The surface we are looking at belongs to a bacterial Fic family protein. It is a patch of helices and a short loop, where leucine, valine and phenylalanine side chains lie among polar and charged neighbours. Our binder, a nanobody of 124 residues, covers it mainly with its CDR2 and CDR3 loops.

Here is the target: MTFPVSEQVTEQVKKLVKVLDKEMDRQEIQNKLGLSHRENFRSNYLKPALNVGFVEMTIPDKPNSSLQKYRLTILGKQLKGKL

And here is the starting binder: QVQLQQSGGGLVQAGGSLRLSCAASGRTSSVKNVGWFRQAPGKEREFVGGIIFDFDFTTYADSVRGRFTISRDDAKATVYLQMNSLKPEDTAVYYCATAKYFLSILKQGPDVIWGQGTQVTVSS

Modelled complex:
């Protein structure tokens, strides 16, 4: 009986954590990552990073706000320091 | 479904060591992270540390950093909490926990699966 290989800290999540500084909106992050497709960014980068707890929204009560920005959590800063 | 069975607690003098075990059974392939919590009498349950199996990412509460270490044995589906340099303040019931996402563990959400708890008592 063994533990499986987990997919929580993917290469995409690591890339997101590396580029995220202070507070950045979706467009700024996508530009820094060189990503043009919003759904690819959301599904493979942003949502996984949020779910694992490395990234947080600045306006969590309004996830679709046009003013929404993202920042590293304490855990996200710890991961960034290990990359 | 997943169950977590804990072992390894007990009574120890200050400065001593204990290793707690958290053994997963059932659908162990769904276990991707483990958190450790503790609850002293009359206090809220508090986060001690955790491991995300990806990258073997570990994190610890400030009160235990440098003294406690989390490790895992994939073959035994078991996660360990090694507790060194124990202090009377470490006296508590210790719980391991798992969830689909590590954030759920940190928030102690309703989807968290808890071990049964084990008492650790550190005498001065």
């Amino acid at each position: 009986m063994t533990f499986p290989v987990s997919e929580q800290v993917t290469e995409q999540v690591k890339k997101l954590v590396k580029v995220l500084d202070k507070e950045m909106d979706r467009q700024e992050i996508q530009n820094k990552l060189g990503l043009s497709h919003r759904e690819n960014f959301r599904s493979n980068y942003l949502k996984p990073a949020l779910n694992v707890g490395f990234v947080e929204m600045t306006i969590p009560d309004k996830p679709n706000s046009s003013l929404q920005k993202y920042r590293l959590t304490i855990l996200g800063k710890q991961l960034k320091g290990k990359l | 479904q997943v169950q977590l069975q804990q072992s390894g607690g007990g009574l120890v003098q200050a400065g001593g060591s204990l290793r707690l075990s958290c053994a997963a059974s059932g659908r162990t392939s769904s276990v991707k992270n483990v958190g450790w919590f503790r609850q002293a009498p009359g206090k809220e349950r508090e986060f001690v540390g955790g491991i995300i199996f990806d990258f073997d990412f570990t994190t610890y509460a400030d009160s235990v950093r440098g003294r406690f270490t989390i490790s895992r044995d994939d073959a035994k589906a078991t996660v360990y909490l090694q507790m060194n340099s124990l202090k009377p303040e470490d006296t508590a019931v210790y719980y391991c926990a798992t969830a689909k996402y590590f954030l759920s563990i940190l928030k102690q959400g309703p989807d968290v699966i808890w071990g049964q708890g084990t008492q650790v008592t550190v005498s001065s």

Numbering runs sequentially along each chain, with no antibody scheme. All structures and binding effects here are computed, and would need confirming by experiment.

At the start, binder I52, F55 and F57 rest against a largely hydrophobic stretch that includes target V9, F54, L75 and L79. Binder T59 hydrogen-bonds to target Q78, and binder L103 pairs its backbone with that of target N51. Each candidate is built from, and compared with, the best design so far, which we call the reference.

## Candidate 1: S29Y and I52V

The variant with S29Y in CDR1 and I52V in CDR2 is predicted to bind less avidly than the reference. Binder S29 has no stable contact, while I52 lies against target Q8 and F54. Valine is a carbon shorter and may fill that space less well, but the variant cannot be placed reliably, and either edit could be responsible. We keep neither.

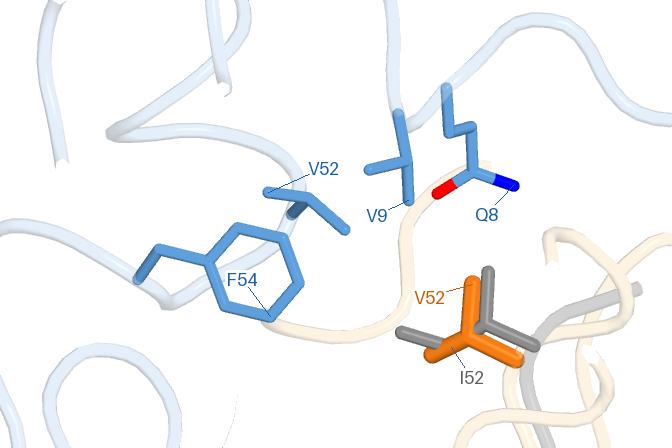
I52V beside target Q8, V9, V52 and F54, with the old side chain gray, the new one orange and the target's residues blue. Each close-up shows one of several predicted models, with close polar atoms joined by dashes; the discussion ignores those that don't recur across predictions.

## Candidate 2: K32L and L106A

Following K32L in CDR1 and L106A in CDR3, predicted binding is reduced. Binder K32 only grazes target V5, S6 and Q8, and binder L106 only grazes target L75. Such light contacts don't explain the loss, and there is no dependable model of the new complex. The starting design stays our reference.

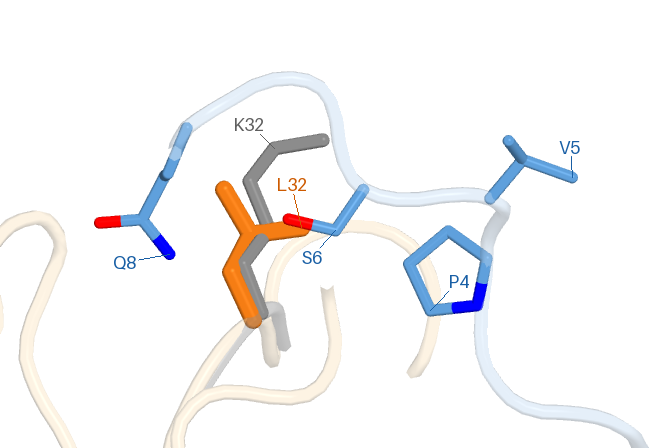
K32L near target P4, V5, S6 and Q8.

## Candidate 3: D54G

Think of D54G, in CDR2, as a predicted upgrade to binding. The aspartate hydrogen-bonds to the backbone of target Q8 and V9 and leans on V9, whereas glycine merely brushes target E7 and V9. In exchange, binder I52 gains contact with target V9 and V52, and binder K32 with target Q8. Removing the side chain may let its neighbours settle closer. This becomes the reference.

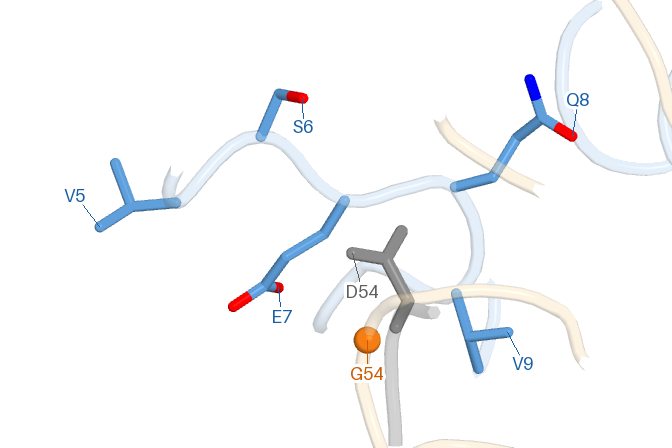
D54G alongside the target stretch from V5 to V9.

## Candidate 4: K32N and I52L

We try K32N in CDR1 with I52L in CDR2. The computed verdict: neutral. Leucine meets target V9, V52 and F54 just as isoleucine does. Binder N32 adds a hydrogen bond to target Q8, but binder N33 and F53 lose theirs to that residue, and binder L103 loses a backbone bond to target V52. Gains and losses may roughly cancel, and the reference stands.

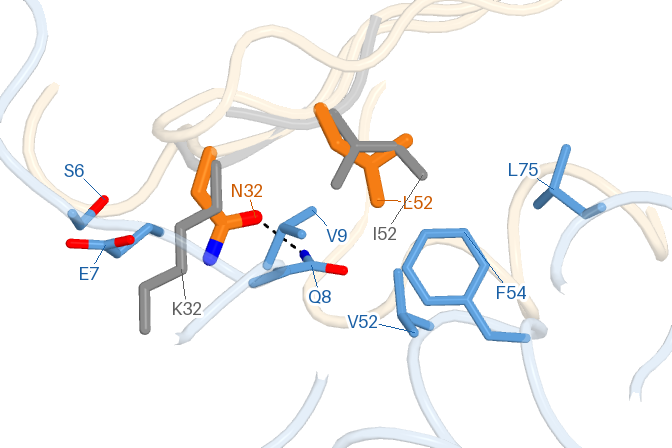
I52L and K32N among target residues including Q8, V9, V52 and F54.

## Candidate 5: F57L and Y101G

Our comment on F57L in CDR2 with Y101G in CDR3: the pair seems to help modelled binding. The smaller, still hydrophobic leucine keeps target F54, L75, Q78 and L79 while letting go of K82. Glycine gives up most of the tyrosine's contact with target N51.

Meanwhile, binder F55 picks up target T10, V13 and F54, as other contacts with target Q8 and V9 fall away. Less bulk may let F55 seat more fully, though we cannot divide the credit between the edits. Both join D54G in the reference.

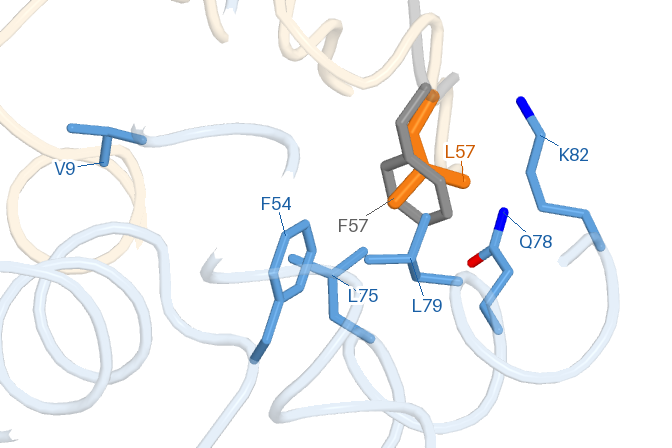
F57L with target V9, F54, L75, Q78, L79 and K82.

## Candidate 6: G54D

Of the reference and the G54D variant, which restores the CDR2 aspartate, neither is predicted to be the better binder. Both residues only skim target T10, and binder F102 loses a backbone hydrogen bond to target N51 at no evident cost. Glycine's earlier advantage apparently depends on its surroundings, which have since changed. The reference keeps G54.

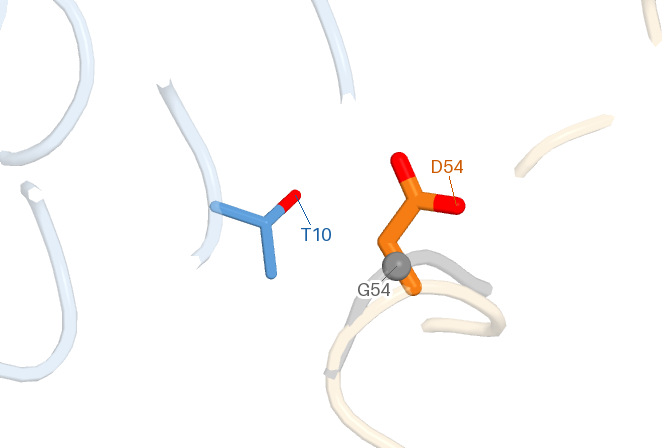
G54D next to target T10.

## Candidate 7: G26L and T59N

With G26L in CDR1 and T59N in CDR2, the nanobody is expected to bind far less avidly than the reference. Binder G26 hardly reaches target M1, but binder T59 both rests on target L75 and hydrogen-bonds to Q78. Threonine's methyl and hydroxyl suit that double job, and the more polar asparagine may not. Without a trustworthy structure, G26L remains a suspect too. We drop both.

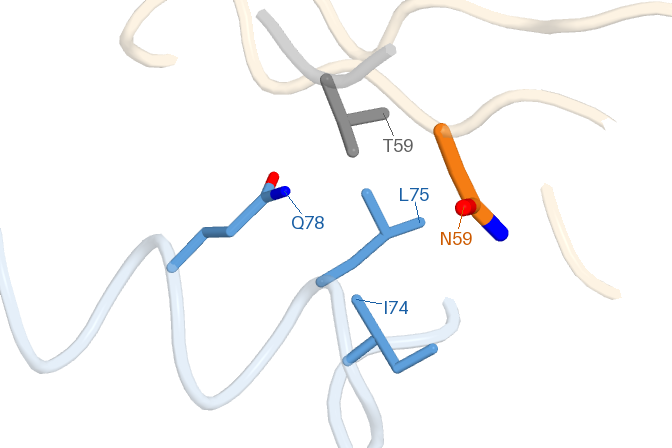
T59N beside target I74, L75 and Q78.

## Candidate 8: G54D and D56V

Following G54D and D56V, both in CDR2, computed binding is enhanced. Since G54D alone is neutral, the valine probably makes the difference, yet the contacts don't show how. Binder position 54 still skims target T10, and position 56 still hydrogen-bonds to target K82 through its backbone, which needs no acidic side chain. Binder A24, T28 and V31 even lose contacts with target T2 and F3. Both edits enter the reference.

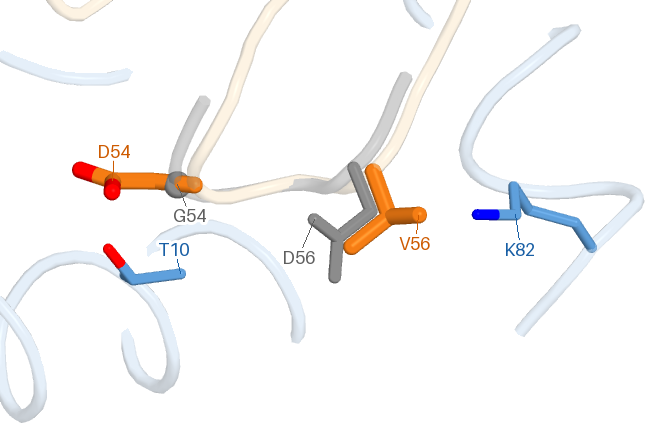
D56V and G54D with target K82 and T10.

## Candidate 9: F55S and V56Y

Think of the CDR2 pair F55S and V56Y as a large downgrade to expected binding. In the reference, the ring of binder F55 nestles among target T10, V13, K14, V52, F54 and L79. A small, polar serine could hardly replace it, whereas tyrosine could in principle keep the backbone bond to target K82. That points to F55S, though the edits come together and no convincing binding mode emerges. Neither is kept.

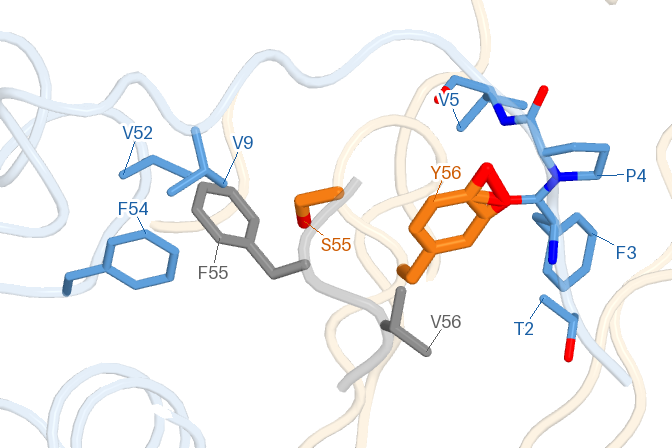
F55S and V56Y with target residues including F3, V9, V52 and F54.

## Candidate 10: V56W and T59N

Next come V56W and T59N, both in CDR2. The predicted verdict: a heavy loss. Binder W56 no longer hydrogen-bonds to target K82, and binder N59 touches target I74 and L75 but lacks the bond to Q78. The nanobody shifts, gaining contacts at the target's N-terminus while binder F55 leaves target T10 and V13 and binder I52 leaves target V52. T59N again accompanies a large drop, but again has company. The reference is unchanged.

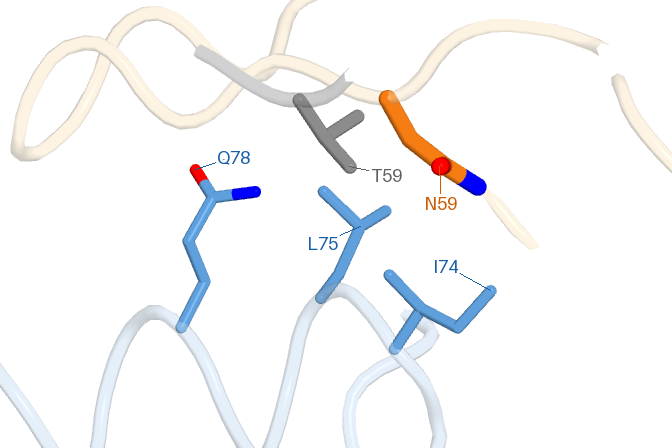
T59N with target I74, L75 and Q78.

## Candidate 11: L57R and L103I

Our note on L57R in CDR2 with L103I in CDR3: this seems to hurt modelled binding badly. Arginine brings a charge to where leucine lies against target F54, L75 and Q78. Isoleucine branches close to the backbone, which might disturb binder position 103's hydrogen bond to target N51 and its fit against target G53. Both explanations are conjecture, since the new complex is uncertain, and we keep the reference.

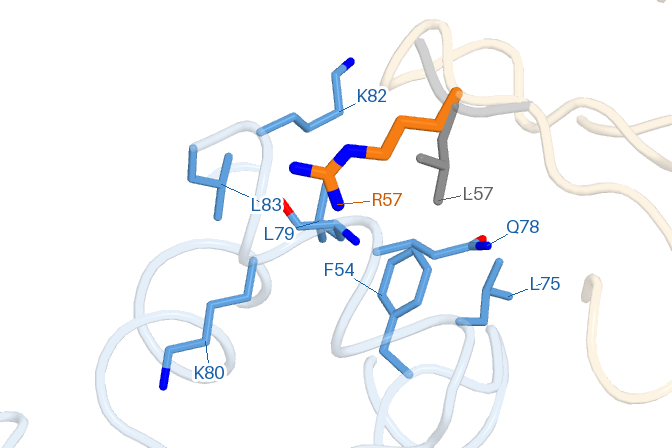
L57R, overlaid on the reference pose, near target residues including F54, L75, Q78 and L79.

## Candidate 12: G101N

Between the reference and the CDR3 variant G101N, the better predicted binder is the reference, by far, so we retain it. Binder G101 scarcely meets target N51, yet this single edit leaves the nanobody with no reliable placement. Lost contacts cannot account for that. Perhaps there is little room here now, or the loop needs a backbone shape that glycine adopts most easily.

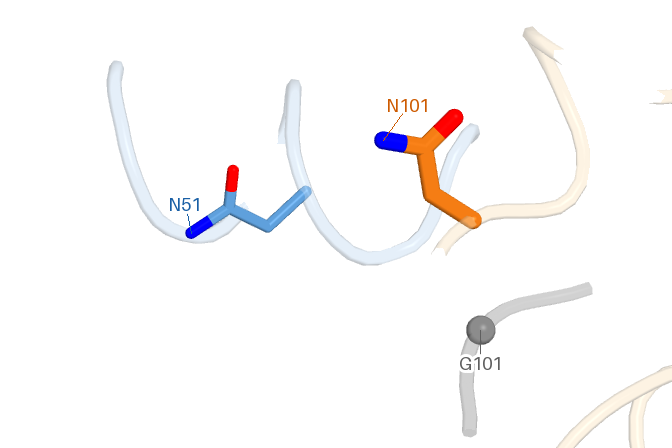
G101N beside target N51.

## Candidate 13: K100R and G101Y

The CDR3 variant with K100R and G101Y is expected to bind much less avidly than the reference. Neither lysine nor arginine at position 100 holds a steady contact. The tyrosine does press against target N51 and V52, but the nanobody moves: it gains contacts with target F3, while binder I52 loses target V52 and binder F55 loses target T10 and V13. Taken with G101N, this suggests that bulk at position 101 unseats the binder. We discard both edits.

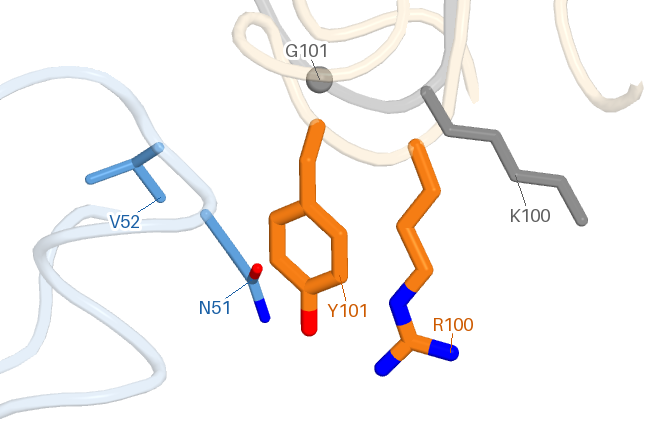
G101Y and K100R with target N51 and V52.

## Candidate 14: L57S and F102I

Following L57S in CDR2 and F102I in CDR3, predicted binding falls sharply. Binder L57 covers target F54, L75 and Q78, and binder F102 covers target V52 and L75. A polar serine and a ringless isoleucine would both offer less hydrophobic surface around target L75, although the modelled complex is too uncertain to show it. The reference holds.

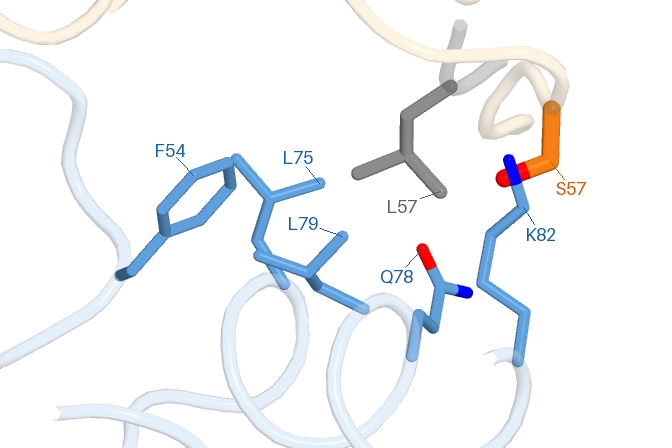
L57S, overlaid on the reference pose, with target F54, L75, Q78, L79 and K82.

## Candidate 15: T59L and F102L

Think of T59L in CDR2 with F102L in CDR3 as a major downgrade to computed binding. A leucine side chain cannot make threonine's hydrogen bond to target Q78, and may not span target V52 and L75 as the phenylalanine ring does. Hydrophobicity alone seems insufficient, but we have no firm structure and cannot separate the edits. Neither goes forward.

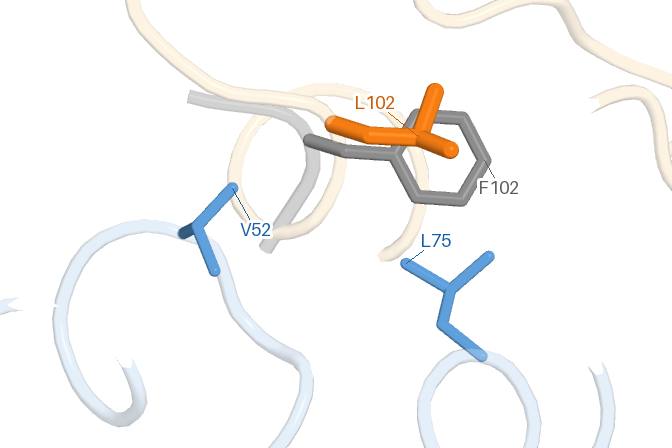
F102L near target V52 and L75.

## Candidate 16: D54H and L57T

We turn to D54H and L57T, both in CDR2. The modelled verdict: a large loss. Binder D54 only brushes target T10, so suspicion falls more on threonine, a shorter and more polar partner than leucine for target F54 and L75. The variant finds no dependable position, and histidine may contribute as well. We stay with the reference.

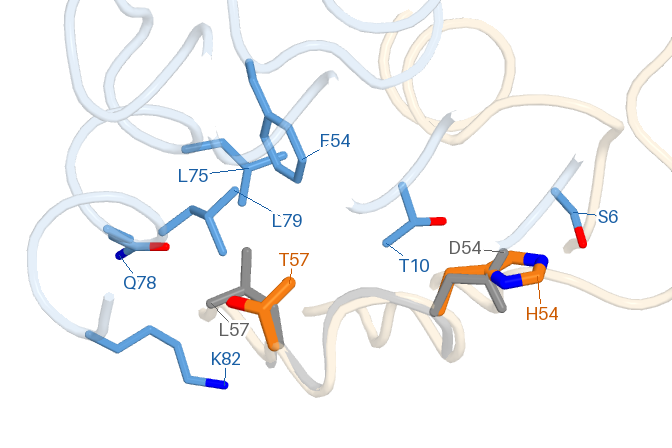
L57T and D54H, overlaid on the reference pose, with target residues including T10, F54, L75 and Q78.

## What the target asks of a binder

The best design overall is candidate 8, predicted to bind far better than the start, with a confidently modelled interface. It carries D56V, F57L and Y101G, and position 54 is back to aspartate.

Here is its sequence: QVQLQQSGGGLVQAGGSLRLSCAASGRTSSVKNVGWFRQAPGKEREFVGGIIFDFVLTTYADSVRGRFTISRDDAKATVYLQMNSLKPEDTAVYYCATAKGFLSILKQGPDVIWGQGTQVTVSS

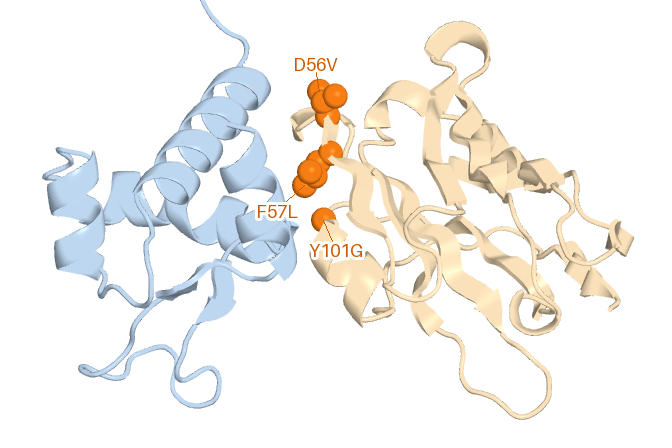
The final complex, with the target pale blue, the binder pale orange and the side chains that differ from the start as orange spheres.

The predictions favor a hydrophobic core over target V52, F54 and L75. On the binder, that means aromatic rings at 55 and 102, leucine at 57, and isoleucine or perhaps leucine at 52. Around that core, they favor threonine at binder 59 to hydrogen-bond with target Q78, and backbone bonds from binder V56 to target K82 and from binder L103 to target N51. Glycine is preferred at binder 101, while 54 accepts glycine or aspartate.

Most of these preferences are inferred from paired edits. With that caution, the predictions argue against polar or charged side chains at binder 55 and 57, bulk at 101, and giving up the hydroxyl at 59 or the ring at 102. Extra contacts at the target's N-terminus do not appear to make up for loosening the hydrophobic core.